User: A lone tyrosine sits midway along a largely helical binding site on a mitogen-activated protein kinase kinase kinase from Cicadomorpha. What does this surface want from a minibinder?

The target, possibly one domain of the protein: MLDPQLHPIPPDTSCQQSVQIFEQHKMLAEEYLRVQTEMTYLSHHMEKLSERLSLTAEQQNEEEQVRRLQNEKENLLQLHHNLKRQLELLKRQREESSSDGWVVVPHLT

The starting binder: ELEEALRRFLSVLQQGASPPEIRLAYLYVRFVLLQEKLKKQKKQKKKLKKKIRKLEGRSGHHHHHGHHHHHHH

Backbone model:
Amino acid sequence: MLDPQLHPIPPDTSCQQSVQIFEQHKMLAEEYLRVQTEMTYLSHHMEKLSERLSLTAEQQNEEEQVRRLQNEKENLLQLHHNLKRQLELLKRQREESSSDGWVVVPHLT
Amino acid sequence: ELEEALRRFLSVLQQGASPPEIRLAYLYVRFVLLQEKLKKQKKQKKKLKKKIRKLEGRSGHHHHHGHHHHHHH
């Protein structure tokens, strides 16, 4: 609905300038209402689009979390194999002498 | 434009103009007020359309490369 202060006021019919302003004002009020209706539609459309994008972002976060956990698992498996190898070397050295040499863990990013 | 229309209205009142002249100046002020509000509303609509285009670009169909691409070979 158009704000009451924006409504066209009936003209003084004896004044041609007043009639001209009234006709132009009426046309402008109609255009204002059309634009207002379009903005309501566009706001609704934007709201729905934002909601869909939030759901997609949640899915992407879950996929990234899975990738991070898989990378961590691979790093732990590598470490496990390296420690097993180091333990085997230590067992062989027991026959001759004990060694305190441990394999340094590789740099991880 | 609204500022000038208001100045004219106040000038008409200060001069002690006739009631028809006062009414004409008042009608003009109301017309210019709506004109200003419509201009502002159109600017807001333009900004809203830009926001929607940005959001639509983010929701573009970036299917993985996978099954869909291979169907056309």

Model: That tyrosine is target Y32, and the binder's second helix runs past it, reaching from around target P4 to L53. Every structure and outcome here is a prediction, with no experimental affinity data behind it. Each round modifies the baseline, the best binder so far.

User: What comes of L to M at position 33, L to R at position 34 and Q to H at position 35?

Model: Together they are predicted to be very harmful. In the baseline, binder L33 touches target L6, Q35 touches target L28, and L34 nestles among target L6, L28, A29 and Y32. The variant cannot be placed reliably. A charge in that hydrophobic patch is a plausible cause, though no replacement is isolated.

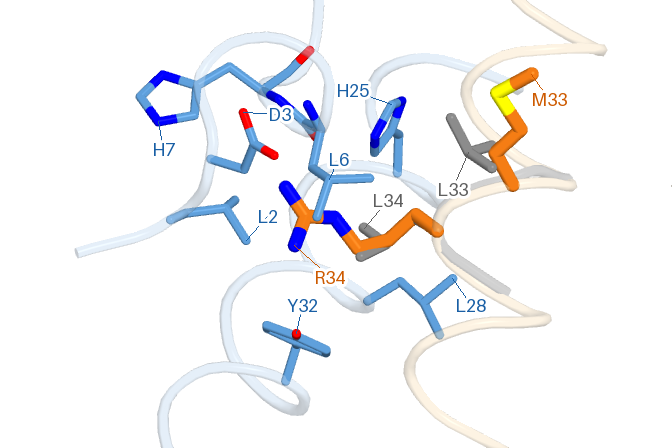
L to R at position 34 and L to M at position 33 near target L6, L28 and Y32, with old side chains gray, new ones orange and target residues blue. These views use one predicted model apiece and draw its polar contacts as dashes; the discussion ignores those that don't recur across predictions.

User: And K to R at position 42, K to S at position 45 and I to V at position 52?

Model: This set is predicted to destabilize the complex. Binder R42 preserves the salt bridge to target E31. S45 keeps only target M39, losing L42 and the bridge to E38, while V52 keeps target L42 but loses H45 and M46. Binder L38 also leaves target L28. The lost bridge may matter, alongside the thinner packing.

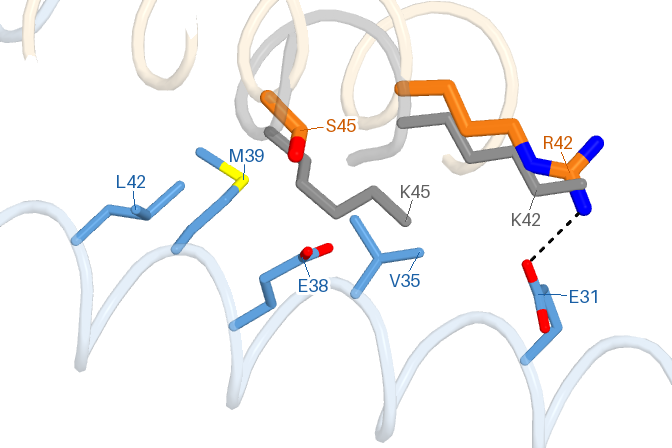
K to S at position 45 and K to R at position 42, with target E31, E38 and M39.

User: What about L to W at position 33, K to W at position 49 and L to W at position 55?

Model: They are predicted to destabilize the complex severely. Binder L33 originally meets target L6, K49 pairs with target E38 and touches L42, and L55 lies against target L49 and L53. No dependable arrangement emerges with the tryptophans, so excess bulk and lost charge remain guesses.

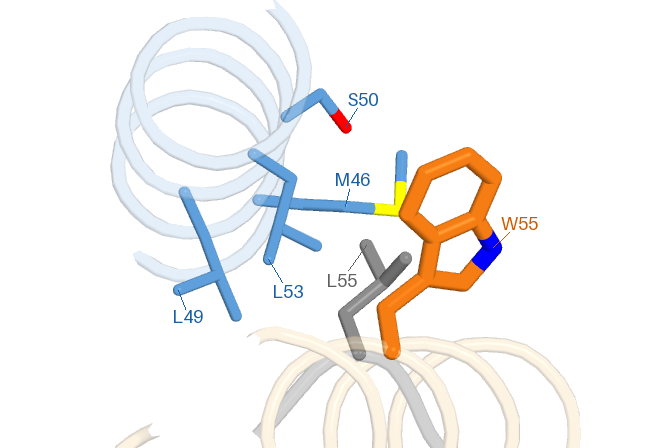
L to W at position 55 beside target L49 and L53.

User: How does L to I at position 38 fare alone?

Model: It is predicted to be harmful. Leucine contacts target L28, E31 and Y32, whereas isoleucine misses E31. Binder Q41 gains a hydrogen bond to the target Y32 backbone, evidently without compensating. Branching close to the backbone may suit this central helical position poorly.

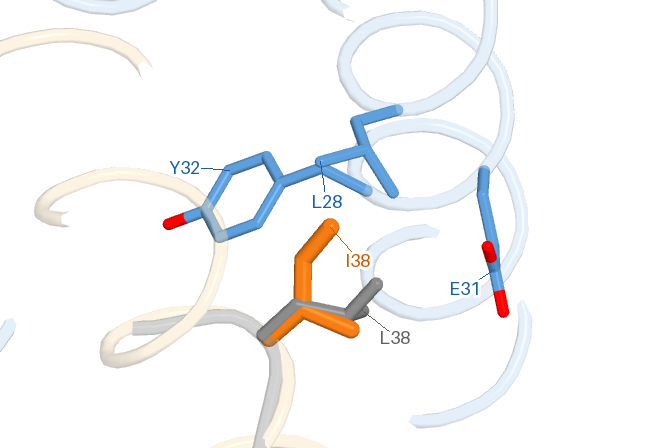
L to I at position 38 among target L28, E31 and Y32.

User: And Q to W at position 44?

Model: The replacement is predicted to be harmless, with no clear benefit, so Q44 stays. Tryptophan retains glutamine's contact with target M39 and reaches target L69, E72 and K73 as well. Touching more surface does not necessarily improve a design.

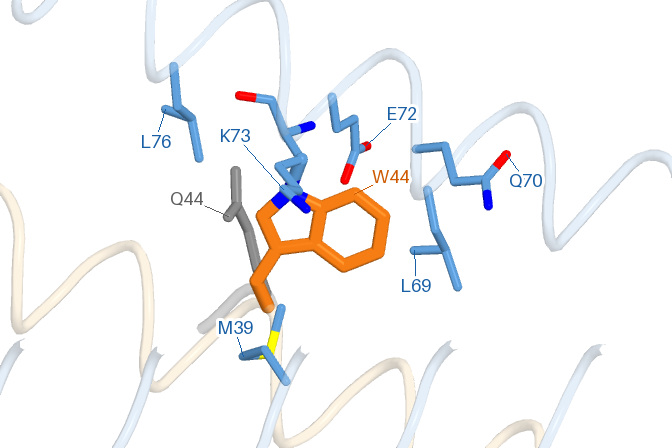
Q to W at position 44 with target M39, L69, E72 and K73.

User: What follows from L to F at position 34, K to F at position 37 and L to R at position 48?

Model: This round is predicted to be very harmful. In the baseline, binder L34 occupies the patch around target L28 and Y32, K37 touches target L6, and L48 rests on target L42 and M46. The new contacts are too uncertain to describe. Aromatic crowding or a charge against nonpolar residues could contribute.

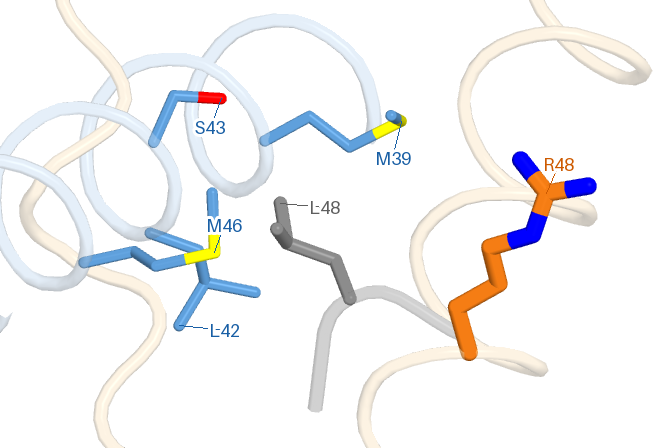
L to R at position 48 near target L42 and M46.

User: Suppose it is L to F at position 27, L to K at position 48 and R to Y at position 58?

Model: That combination is predicted to destabilize the complex greatly. The original residues meet target I9, the L42 and M46 pair, and L53, respectively. The variant has no trustworthy placement. Again a charge at binder position 48 accompanies a large setback, but the other replacements could be responsible.

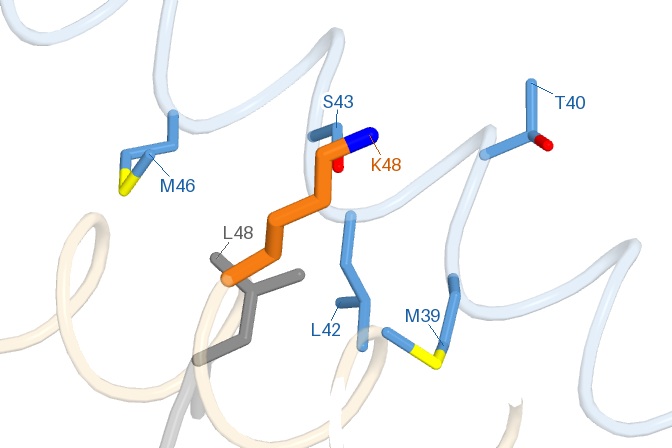
L to K at position 48 near target L42, S43 and M46.

User: What does L to A at position 27 do?

Model: It is predicted to be helpful, and A27 enters the baseline. Alanine still touches target I9. Binder R7 gains a hydrogen bond to target Q5, while binder R23 loses one to the target P10 backbone. A small side chain may settle more easily beside this target loop, though the contacts give no clear explanation.

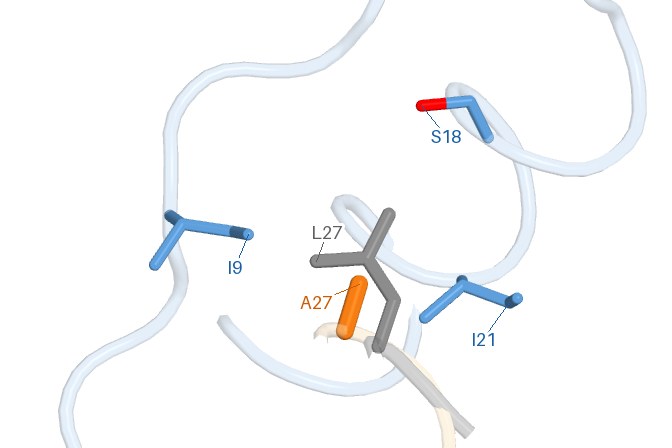
L to A at position 27 with target I9, S18 and I21.

User: And A to L at position 27, R to K at position 30 and K to A at position 45?

Model: These are predicted to be harmful. Binder L27 adds target P11 and S18 to its I9 contact, but polar links disappear. K30 lacks arginine's hydrogen bond to the target P4 backbone, A45 touches target M39 without bridging to E38, and binder R7 releases target Q5. The cost cannot be assigned to one replacement.

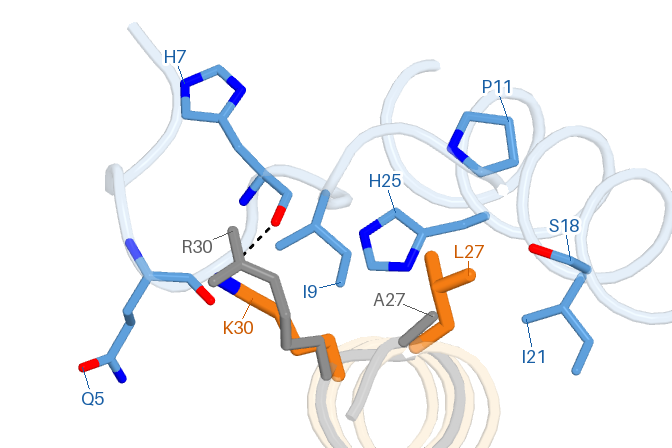
R to K at position 30 and A to L at position 27, with target Q5, H7, I9 and P11.

User: How about H to V at position 62?

Model: Stability is predicted to stay about the same, so the baseline stands. In this binder loop, histidine has no consistent partner, while valine touches target T56. Such a peripheral contact may be worth little.

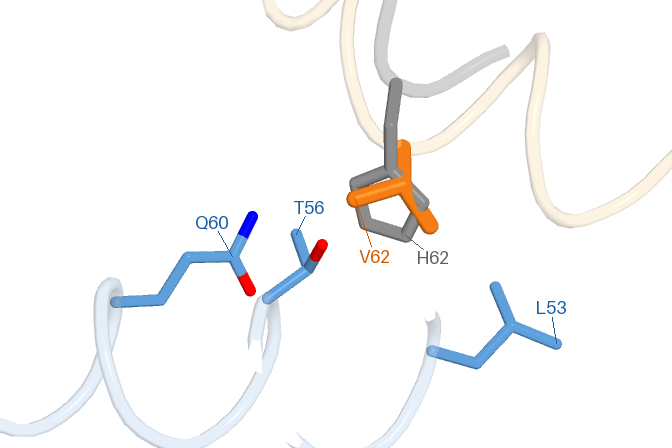
H to V at position 62 beside target T56.

User: What of R to K at position 30, L to A at position 48 and R to L at position 58?

Model: The trio is predicted to be harmless, and is not carried forward. Binder K30 keeps a hydrogen bond to the target backbone at H7 but not P4 or Q5. A48 retains target L42 without M46, and L58 rests on target L53, which arginine only grazes. The binder shifts, and its R23 regains the bond to target P10, so gains may offset losses.

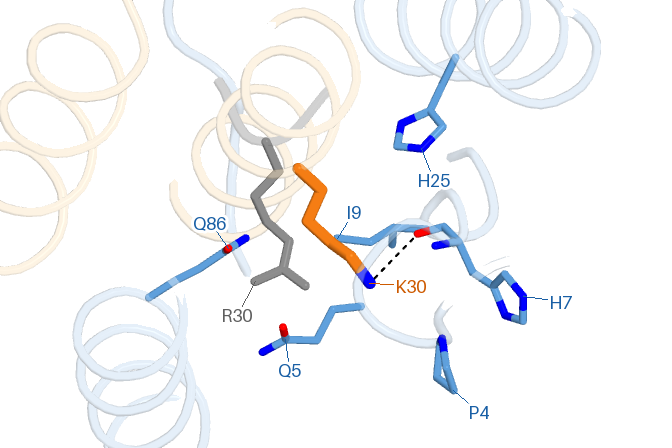
R to K at position 30 with target P4, Q5, H7 and I9.

User: And F to L at position 31, K to R at position 45 and S to L at position 59?

Model: They are predicted to stabilize the complex, and all three join the baseline. Binder L31 keeps target Q24 and H25 while trading L28 for I21. R45 keeps target M39 and the E38 salt bridge, adding V35. Where serine hardly reaches target L53, L59 lies against target L49, R52 and L53. Broader nonpolar packing plausibly outweighs the hydrogen bonds lost at target Q5, but the credit belongs to the set.

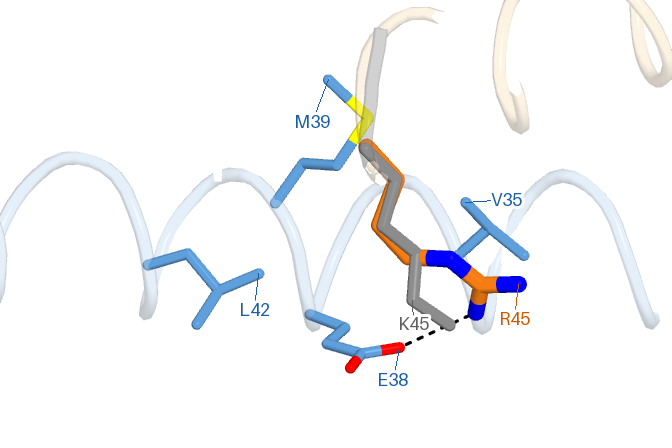
K to R at position 45 with target V35, E38 and M39.

User: What happens with L to H at position 38?

Model: It is predicted to be very harmful. Leucine sits against target E31 and Y32. With histidine the binder docks differently, putting H38 against target M39, L42 and M46, with a hydrogen bond to S43. A polar ring seems a poor substitute for leucine beside the tyrosine.

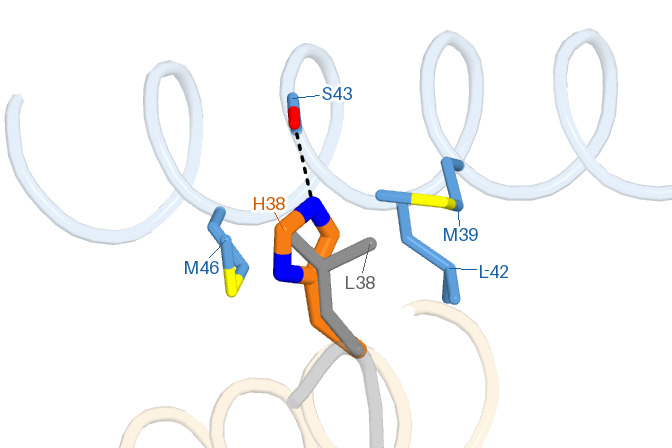
L to H at position 38 with target M39, L42, S43 and M46.

User: And L to A at position 31, L to F at position 34 and E to R at position 56?

Model: This round is predicted to destabilize the complex. Binder A31 keeps target H25 but loses I21 and Q24. F34 adds target L6 and Y32, and R56, like glutamate, hydrogen bonds to target H45 and touches L49. Lost packing at binder position 31 is one possible cause, though the larger ring or reversed charge could also cost something.

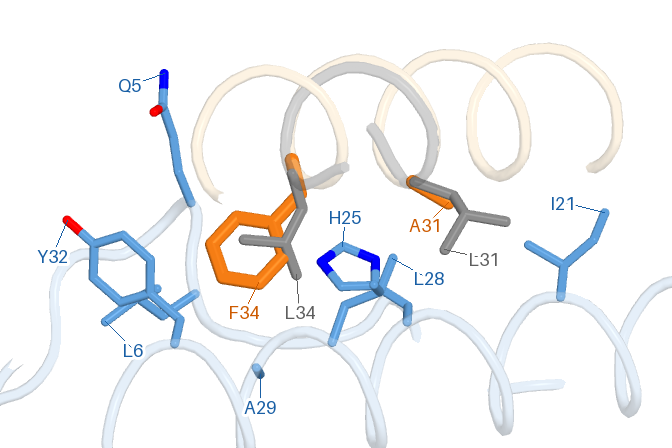
L to F at position 34 and L to A at position 31, with target I21, H25, L28 and Y32.

User: What about I to V at position 52 by itself?

Model: On this baseline it is predicted to be harmless, and I52 remains. Valine keeps target M46 but loses L42 and H45. Binder L48 picks up target M39 and binder L55 picks up target M46, perhaps compensating. This hints that valine is not the main problem in the second round.

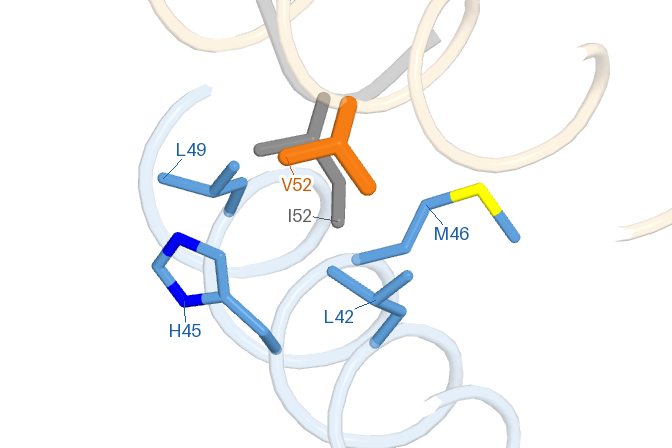
I to V at position 52 among target L42, H45 and M46.

User: And L to I at position 33?

Model: The predicted effect is neutral, so leucine stays. Either side chain touches target Q5, which binder K37 now also meets. This edge position appears more tolerant of isoleucine than position 38.

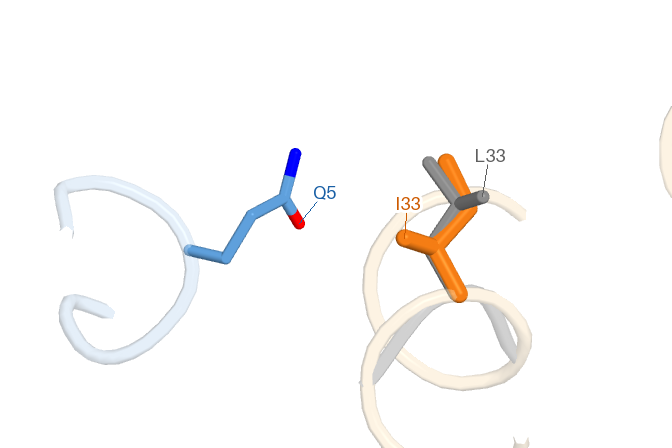
L to I at position 33 beside target Q5.

User: How does Q to R at position 35 fare?

Model: It is predicted to be harmless, leaving the baseline unchanged. Arginine keeps the contact with target L28 and adds a hydrogen bond to Q24, while binder H62 reaches target T56. The contacts do not explain the lack of gain.

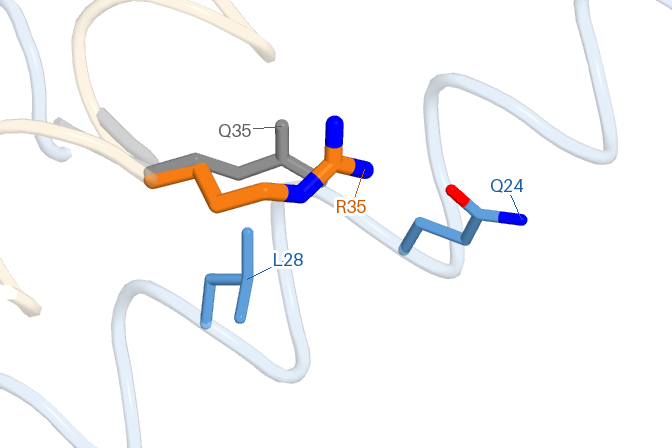
Q to R at position 35 with target Q24 and L28.

User: Which design comes out best?

Model: The one carrying L to A at position 27, F to L at position 31, K to R at position 45 and S to L at position 59. It is predicted to be far better than the start, with a confidently modelled interface.

Its sequence: ELEEALRRFLSVLQQGASPPEIRLAYAYVRLVLLQEKLKKQKKQRKKLKKKIRKLEGRLGHHHHHGHHHHHHH

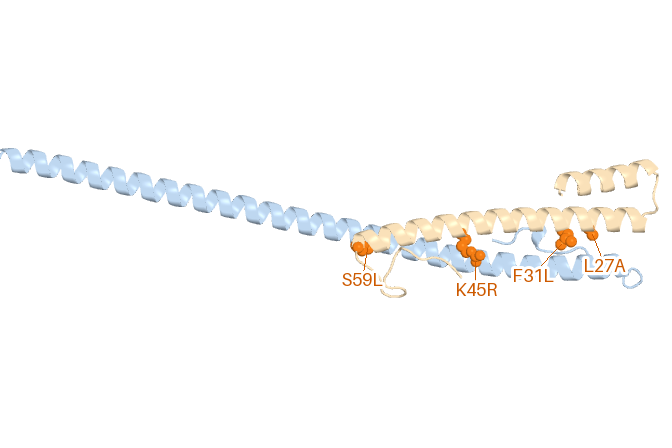
The whole final complex, with the target pale blue, the binder pale orange and side chains that differ from the start as orange spheres.

User: So what does this target want from a binder?

Model: The predictions favor a long helix with an aliphatic face. Binder L31 and L34 cover the target from I21 to A29, and L38 meets target Y32. Farther along, binder L48, I52, L55 and L59 follow the target's stripe from L42 to L53. Between these patches, positive side chains suit the target's glutamates: binder K42 pairs with E31, and binder R45 and K49 with E38. Beside the target's I9 loop, the favored binder has a small A27, with R30 donating hydrogen bonds to the target backbone.

The clearest thing to avoid is isoleucine or histidine at binder position 38. Combined replacements also argue, less directly, against short side chains at 31 or 45, charges at 34 or 48, and several added aromatics at once. Extra contacts from positions 35, 44 and 62 bring no predicted advantage.